User: The target is the Rho-binding antiterminator from Shewanella.

Target sequence: MKQSEEQNILACEYHDYIEIICLYRYNVTITLTDNRLIQGQFHTTGFTTHQQHKYEVIKGFDDNQHPIEVKLTEIVKIDVNNQNAQFSSVRFDL

Starting antibody Fv: VH: QVQLVESGGGVVQPGRSLRLSCAASGFTFSDYFMHWVRQAPGKGLEWVAVMAARSRVKDYVDSVKGRFTISRDNSKNTLYLQMNRLRAEDTAVYYCARLSFFSTVVGGTIEFGGLDVWGQGTTVTVSS VL: DIQMTQSPSSLSASVGDRVTITCRASQGISNDLGWYQQKPGKAPKRLIYAASNLESGVPSRFSGSGSGTEFTLTISSVQPEDFVTYYCLQGRNLPWTFGGGTKVEIK

A model of the two together, with the target as the first chain:
Amino acid sequence: MKQSEEQNILACEYHDYIEIICLYRYNVTITLTDNRLIQGQFHTTGFTTHQQHKYEVIKGFDDNQHPIEVKLTEIVKIDVNNQNAQFSSVRFDL
Amino acid sequence: QVQLVESGGGVVQPGRSLRLSCAASGFTFSDYFMHWVRQAPGKGLEWVAVMAARSRVKDYVDSVKGRFTISRDNSKNTLYLQMNRLRAEDTAVYYCARLSFFSTVVGGTIEFGGLDVWGQGTTVTVSS
Amino acid sequence: DIQMTQSPSSLSASVGDRVTITCRASQGISNDLGWYQQKPGKAPKRLIYAASNLESGVPSRFSGSGSGTEFTLTISSVQPEDFVTYYCLQGRNLPWTFGGGTKVEIK
């Protein structure tokens, strides 16, 4: 199984999962590349600009109701805490 | 300057099809989830469908599932609603609307979701 | 599906009256509720988002309150242009659902 084909397939499914959690407003736990955990509910996707570079993000609130943005490139795993969700967990190993 | 303009409405017989368009301007269309909402004559508002910003993720109210298809072309800043097998109860003004959510990481204003920009609507009449 | 029960369906008021419109959700929706105004022949316009936040450019006589299952739109002193129809919208769960609407009529 080729590495590039798995990465491309995972990227497509990963993007779908991201917009599913936003569309259905799932309560999620996101594991970041630096091993931090973010718990919250994300409502939409978007972009943020830093030093003239455009980064795709998800936007929402953490469990303390603070607004947050998470860069998609920093996500390792998303665990969905809701019952009856379309998926329970997705991991993007890059 | 932010604007949504619907088109494609008309009078059609039951069982026929129509395709609605919603042209967006004044904002980065590909950043936003988009919705269709309809209103039958003399009635209230009914949510119809949502389309995610950059994926094929979409959902519908039960009464239109299997008959209506929401889609978008981000290169043309346009949202679509393909309406097949139209019924008399589909008679309504159809609005497109933009999902708004805004937050900043530097203590800025929090704007929780909802439909902040609406088009003026396009009328669909299904009548024999 | 989350049902939104909006009451009253209509009311009569005189200019200067305090008007109160209520929406009740069939299950908890946190603060995922908006209030919309619709003038005859026009598209809806958002007045309130996140239950209590006033949209920019909306007069301060409009206010929203509530969380969970019960929500209120208040017009502290109704003006001639306010005699139109109002809707709540829950955005917690798909399908999104509107209340049935409240027509505010001049007495």
């Amino acid at each position: 199984m080729k590495q590039s084909e798995e990465q491309n397939i995972l990227a497509c499914e990963y993007h779908d999962y991201i917009e599913i959690i936003c569309l259905y407003r799932y309560n999620v736990t996101i594991t970041l590349t630096d091993n931090r955990l973010i718990q919250g509910q994300f409502h939409t996707t978007g972009f943020t600009t830093h030093q003239q570079h455009k980064y795709e993000v998800i936007k929402g609130f953490d469990d303390n109701q603070h607004p947050i943005e998470v860069k998609l490139t920093e996500i390792v795993k998303i665990d969905v805490n809701n019952q009856n969700a379309q998926f329970s967990s997705v991991r993007f190993d890059l | 300057q932010v604007q949504l303009v619907e088109s494609g409405g008309g009078v059609v017989q039951p069982g026929r099809s129509l395709r609605l368009s919603c042209a967006a301007s004044g904002f980065t269309f590909s950043d936003y989830f988009m919705h269709w909402v309809r209103q039958a004559p003399g009635k209230g508002l009914e949510w119809v469908a949502v389309m995610a910003a950059r994926s094929r993720v979409k959902d519908y109210v039960d009464s239109v599932k299997g008959r209506f298809t929401i889609s978008r072309d981000n290169s043309k800043n346009t949202l679509y609603l393909q309406m097949n097998r139209l019924r008399a109860e589909d008679t309504a003004v159809y609005y497109c609307a933009r999902l708004s959510f805004f937050s900043t990481v530097v203590g800025g204003t929090i704007e929780f979701g909802g439909l902040d920009v609406w088009g003026q609507g396009t009328t669909v009449t299904v009548s024999s | 599906d989350i049902q939104m029960t909006q009451s009253p369906s209509s009311l009569s008021a005189s200019v200067g009256d305090r008007v109160t419109i209520t929406c009740r959700a069939s299950q908890g929706i946190s603060n995922d509720l908006g209030w919309y105004q619709q003038k005859p022949g026009k598209a809806p316009k958002r007045l309130i988002y996140a239950a209590s936040n006033l949209e920019s450019g909306v007069p301060s006589r409009f206010s929203g309150s509530g969380s969970g299952t019960e929500f209120t739109l208040t017009i502290s002193s109704v003006q001639p242009e306010d005699f139109v129809t109002y809707y709540c919208l829950q955005g917690r769960n798909l399908p999104w659902t509107f209340g049935g609407g409240t027509k505010v009529e001049i007495k």

Expert: All structures and binding effects here are computed, not measured, and may be mistaken.

User: Is binding preserved with glycine in place of H:Ser55 and isoleucine in place of L:Ser30, numbering each chain sequentially?

Expert: Preserved and greatly improved, by prediction, so this becomes the reference. H:Ser55 touched the target's His15 and hydrogen-bonded to Glu19 (target residues carry no prefix). Glycine gives that up, but H:Arg54 gains a hydrogen bond to His15 and, with H:Val57, packs against Glu19. Glycine's flexibility may let the loop settle. L:Ile30 also adds contact with Gln65, so either change could be responsible.

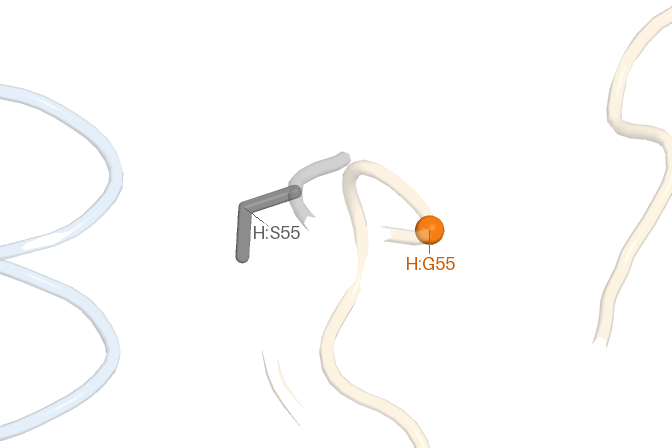
Glycine in place of H:Ser55, old binder overlaid on the new pose, with old side chains gray, new ones orange and target residues blue, though none is close enough to draw here. Only one of the repeated predictions is pictured each time, with dashes for its possible hydrogen bonds; the text goes by what most predictions agree on, which may be fewer bonds.

User: With serine in place of H:Gly55 and proline in place of H:Ser100, does the binder become less sticky?

Expert: Yes, far less sticky in the prediction. Neither old residue held the target steadily, and the variant has no reliable pose, so contacts cannot explain it.

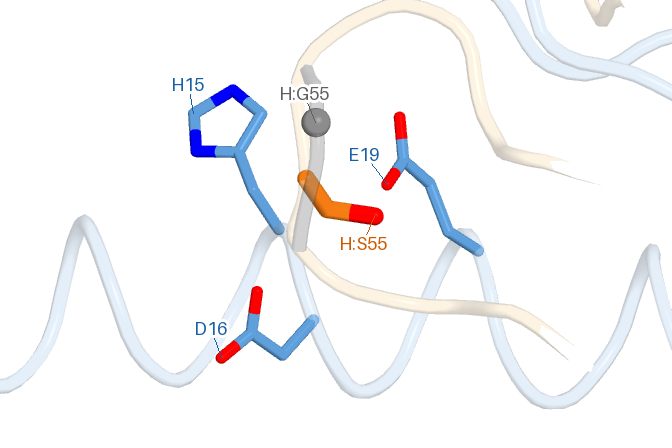
Serine in place of H:Gly55, overlaid on the earlier pose beside target His15, Asp16 and Glu19.

User: Should arginine in place of H:Gly107 with leucine in place of H:Ile110 be avoided?

Expert: On this reference, yes: predicted binding drops sharply. Position 107 makes no steady contact either way, while 110 moves from Pro67 to Gln41 and Phe61. The pose shifts, and packing on Phe47, Tyr24 and Lys59 is lost.

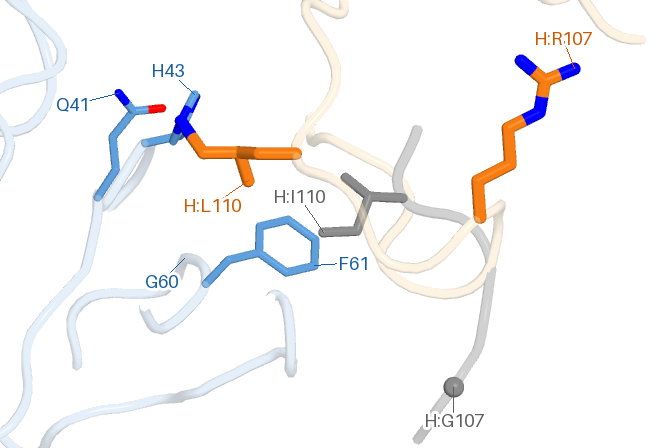
Leucine in place of H:Ile110 and arginine in place of H:Gly107, old binder overlaid on the new pose, with target Gln41, His43, Gly60 and Phe61.

User: Are tryptophan in place of H:Phe33 and tyrosine in place of H:Phe101 likely to hurt the interaction?

Expert: Yes, they likely hurt it. Tryptophan keeps the packing on Glu19, Cys22 and Leu23 and adds a hydrogen bond to Thr45. Tyrosine keeps Thr44 but trades Lys59 for His43. H:Asp31 even gains a salt bridge to Lys54, so the contacts leave the decline unexplained.

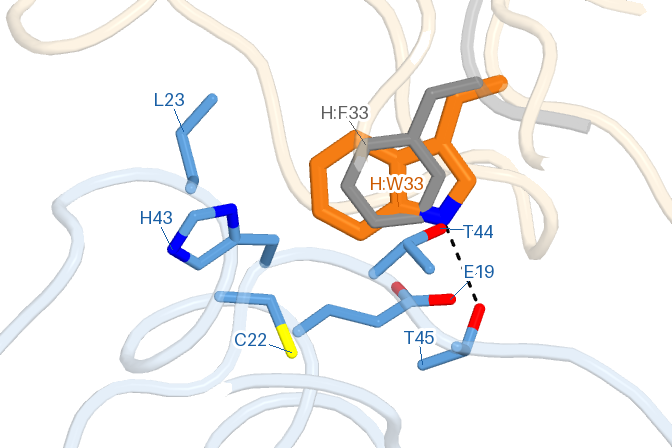
Tryptophan in place of H:Phe33, near target Glu19, Cys22, Leu23 and Thr45.

User: Does the variant with serine in place of H:Val57 and asparagine in place of H:Phe112 lose affinity?

Expert: Yes, predicted affinity falls. Valine covered Asp16, Glu19 and Ile20; serine reaches only Glu19, albeit with a hydrogen bond. Asparagine keeps Phe61 but loses His43. H:Ala53 and H:Arg54 also lose polar links to Glu19, His15 and Glu56. Small polar side chains probably cover these surfaces poorly.

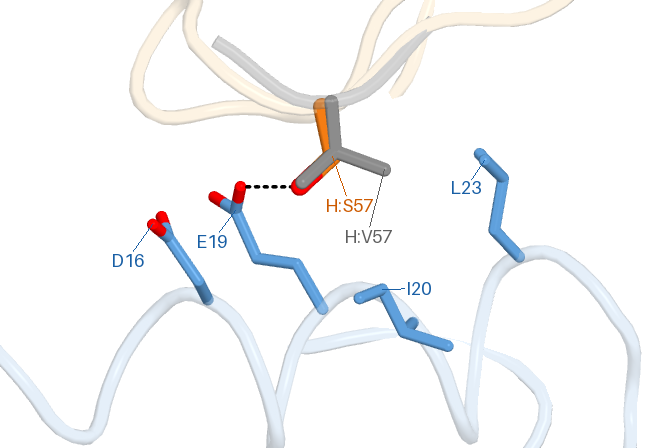
Serine in place of H:Val57, near target Asp16, Glu19, Ile20 and Leu23.

User: Is binding preserved with tryptophan in place of H:Val50 and glycine in place of H:Ser103?

Expert: No, modelled binding is greatly reduced. Valine rested on Leu23, whereas tryptophan meets Ile20 and Gln86 in a different pose, perhaps because its rings cannot fit the original space. Glycine removes only faint contact with Lys59 and Glu69.

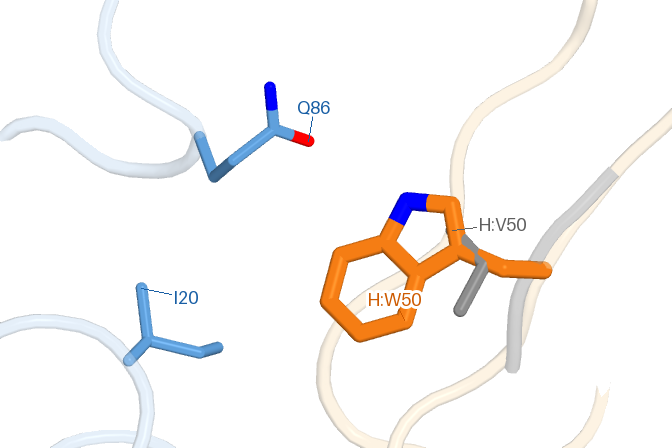
Tryptophan in place of H:Val50, old binder overlaid on the new pose, with target Ile20 and Gln86.

User: With arginine in place of H:Gly107 and glutamine in place of L:Arg92, is the binder less sticky?

Expert: No, it is predicted to be stickier, and becomes the reference. Position 107 still has no steady contact, and glutamine hydrogen-bonds to Gln41 as arginine did. Removing a positive charge near the target's Arg25 might help, but the contacts show no clear cause.

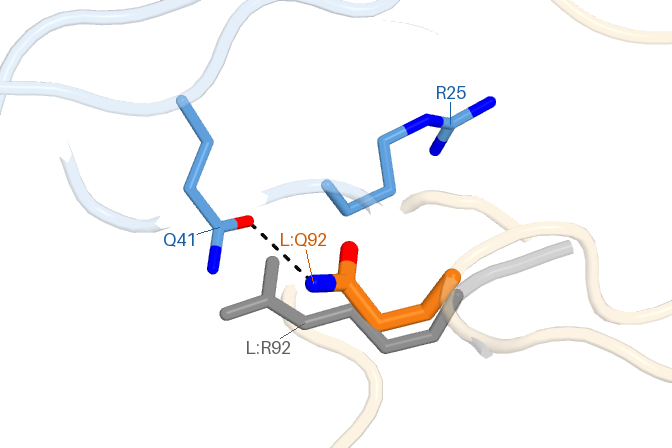
Glutamine in place of L:Arg92, near target Arg25 and Gln41.

User: Should tyrosine in place of H:Phe112 with leucine in place of L:Gln92 be avoided?

Expert: Yes, computed binding drops. Tyrosine retains Phe61 but loses His43. Leucine's side chain cannot hydrogen-bond to Gln41 and merely grazes it and Arg25. Either loss could matter.

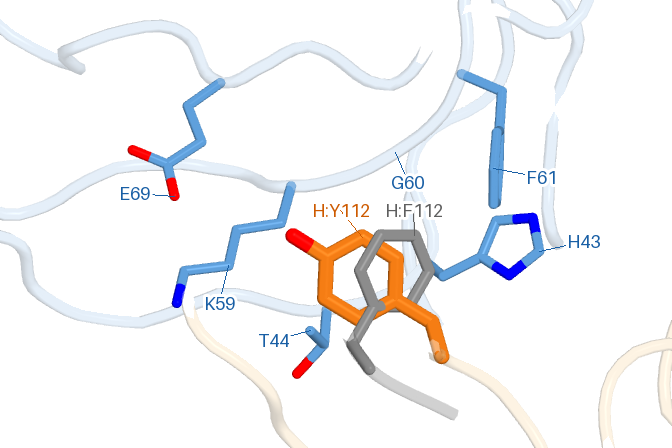
Tyrosine in place of H:Phe112, near target His43, Lys59 and Phe61.

User: Will tyrosine in place of H:Phe33 and methionine in place of L:Leu94 hurt the interaction?

Expert: Yes, they are expected to. Methionine packs on Leu23 and Tyr24 as leucine did. Tyrosine keeps Leu23 and hydrogen-bonds to Thr45 but loses packing on Glu19, Cys22 and Thr45, while H:Ala53 loses its backbone bond to Glu19. The hydroxyl may pull the ring out of position.

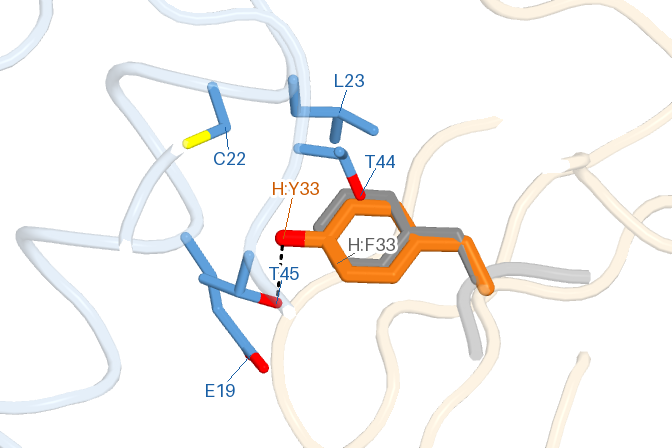
Tyrosine in place of H:Phe33, near target Glu19, Cys22, Leu23 and Thr45.

User: Does the variant with lysine in place of both H:Arg54 and L:Ile30 lose affinity?

Expert: No, predicted affinity is about the same, and the reference stays. H:Lys54 loses the hydrogen bond to His15 but keeps the packing, the backbone bond to Glu19 and the salt bridge to Glu56, suggesting either positive side chain serves. L:Lys30, like isoleucine, only brushes the target. H:Arg56 trades packing on Asp16 for a bond to the Cys12 backbone.

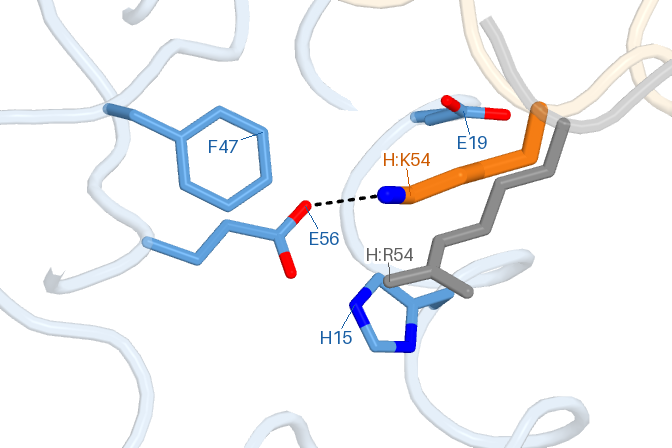
Lysine in place of H:Arg54, near target His15, Glu19, Phe47 and Glu56.

User: Is binding preserved with tryptophan in place of H:Arg56 and methionine in place of H:Phe112?

Expert: No, it is predicted to be much reduced. Arginine packed against Asp16 and formed a salt bridge with it; uncharged tryptophan hardly reaches it. Methionine holds Phe61 but lets go of His43. Both losses may contribute.

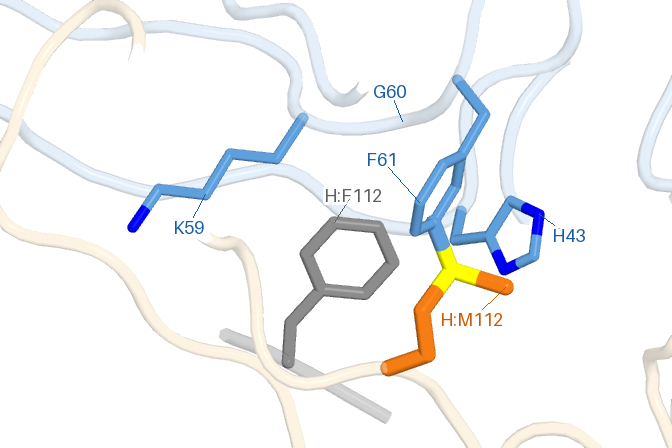
Methionine in place of H:Phe112, near target His43, Lys59, Gly60 and Phe61.

User: With leucine in place of both H:Ile110 and H:Phe112, is the binder less sticky?

Expert: No, stickier by prediction, making this the reference. H:Leu110 keeps Pro67 and adds Lys59 and Gly60. H:Leu112 keeps His43 and Phe61 and adds Lys59. The pair seems to fit this patch better, including lysine's hydrocarbon stem. H:Leu110 also appeared in the unfavorable third step, so its surroundings apparently matter.

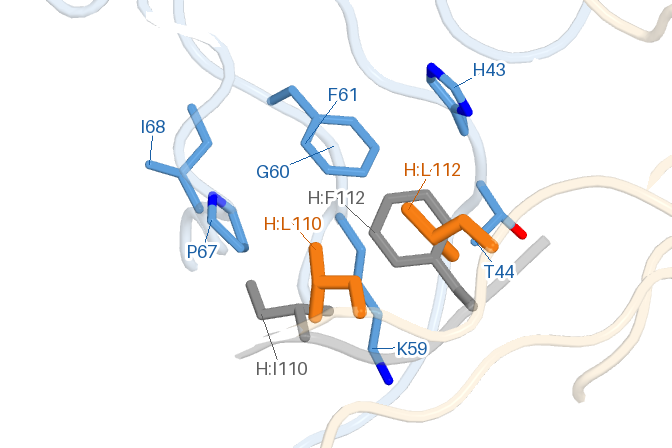
Leucine in place of H:Ile110 and H:Phe112, near target His43, Lys59, Gly60, Phe61 and Pro67.

User: On this reference, should serine in place of H:Gly55 with proline in place of H:Ser100 be avoided?

Expert: Yes, predicted binding drops steeply. Serine gains contact with Asp16 and hydrogen bonds to Glu19, but H:Arg54 loses its His15 bond and Glu19 packing. Proline only skims Thr44, and H:Phe33 loses Cys22. New contacts with Lys54 and Phe47 apparently do not compensate.

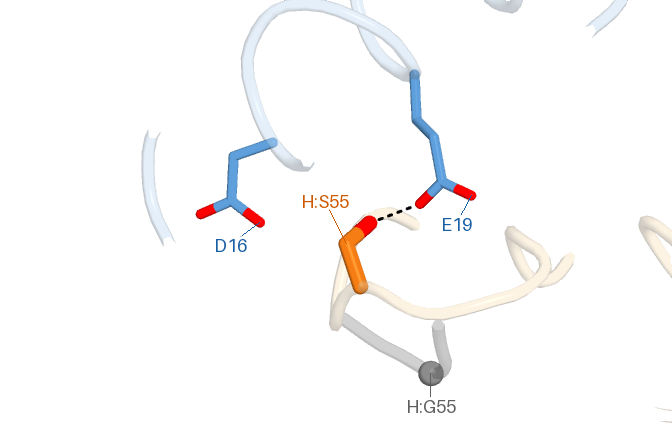
Serine in place of H:Gly55, old binder overlaid on the new pose, with target Asp16 and Glu19.

User: Are serine in place of H:Gly55 and aspartate in place of H:Glu111 likely to hurt?

Expert: Yes, they likely do. Neither acid at 111 touches the target steadily. Serine again bonds to Glu19 while H:Arg54 loses the same contacts, and H:Arg56 stops packing on Asp16. Despite new links to Lys54 and Lys59, serine may be unsettling its neighbors.

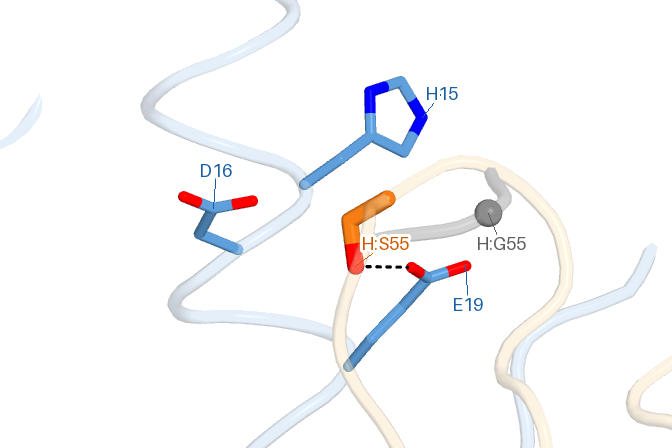
Serine in place of H:Gly55, old binder overlaid on the new pose, with target His15, Asp16 and Glu19.

User: Does the variant with histidine in place of H:Ala52 and proline in place of H:Arg54 lose affinity?

Expert: Yes, a large loss is predicted, with no dependable pose. Alanine sat against Glu19, where histidine may be too bulky. Proline has neither arginine's charge for Glu56 nor a backbone NH to offer Glu19.

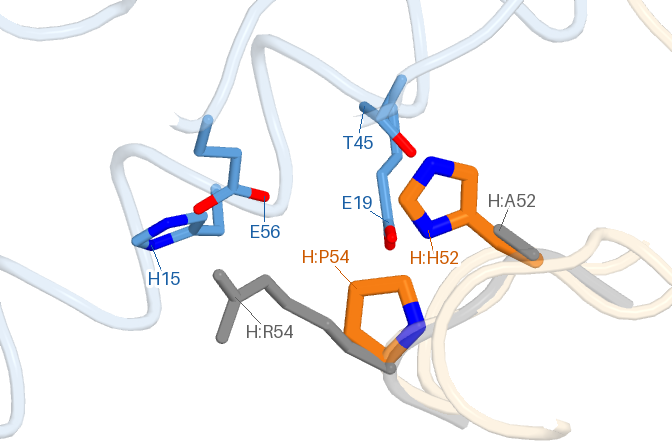
Proline in place of H:Arg54 and histidine in place of H:Ala52, overlaid on the earlier pose with target His15, Glu19, Thr45 and Glu56.

User: Is binding preserved with serine in place of H:Gly55 and threonine in place of H:Ser103?

Expert: No, computed binding is far weaker. Serine at 55 gains His15, Asp16 and Glu19, but H:Arg54 stops packing on Glu19 and H:Arg56 loses its Asp16 salt bridge. Threonine forfeits the hydrogen bond from H:Ser103 to Glu69 and only grazes Lys59.

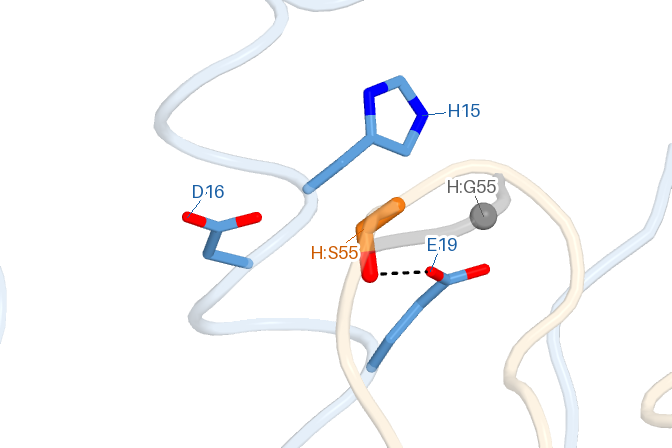
Serine in place of H:Gly55, old binder overlaid on the new pose, with target His15, Asp16 and Glu19.

User: Which design is best overall?

Expert: The twelfth step's, predicted to bind far better than the start, with a confidently modelled interface. It carries H:Gly55, H:Arg107, H:Leu110, H:Leu112, L:Ile30 and L:Gln92.

Final sequence: VH: QVQLVESGGGVVQPGRSLRLSCAASGFTFSDYFMHWVRQAPGKGLEWVAVMAARGRVKDYVDSVKGRFTISRDNSKNTLYLQMNRLRAEDTAVYYCARLSFFSTVVRGTLELGGLDVWGQGTTVTVSS VL: DIQMTQSPSSLSASVGDRVTITCRASQGIINDLGWYQQKPGKAPKRLIYAASNLESGVPSRFSGSGSGTEFTLTISSVQPEDFVTYYCLQGQNLPWTFGGGTKVEIK

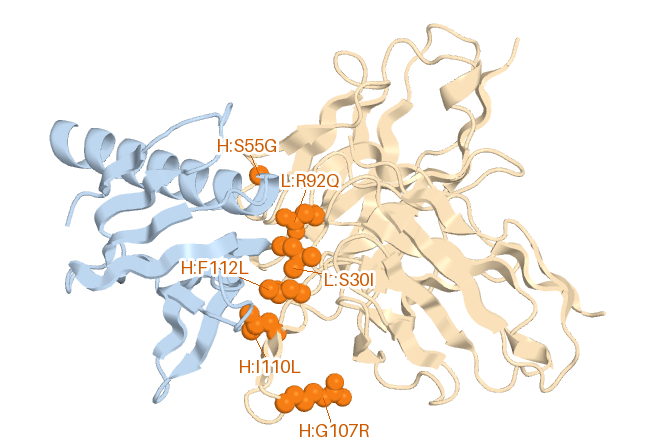
The final complex, target pale blue and binder pale orange, with side chains that differ from the start as orange spheres.

User: What does this target want from a binder?

Expert: Changes came in pairs, so individual preferences are inferences. Along the target's His15 to Tyr24 stretch, the predictions favor positive side chains at H:54 and H:56 for Glu56 and Asp16, with small H:Ala52, backbone bonds to Glu19 and glycine at H:55. H:Phe33, H:Val50, H:Val57 and L:Leu94 supply nonpolar packing around Ile20 and Leu23.

Across His43, Lys59, Phe61 and Pro67, they favor paired leucines at H:110 and H:112, with H:Phe101 on Thr44. Polar partners complete the interface: H:Ser103 for Glu69, H:Asp59 for Tyr24, L:Gln92 for Gln41, and L:Asp32 and the L:Gly91 backbone for Arg25.

They disfavor variants with more bulk at H:33, H:50 or H:52, proline at H:54 or H:100, serine at H:55, or an H:112 side chain that loses His43. A new hydrogen bond seems a poor trade when it disturbs neighboring contacts.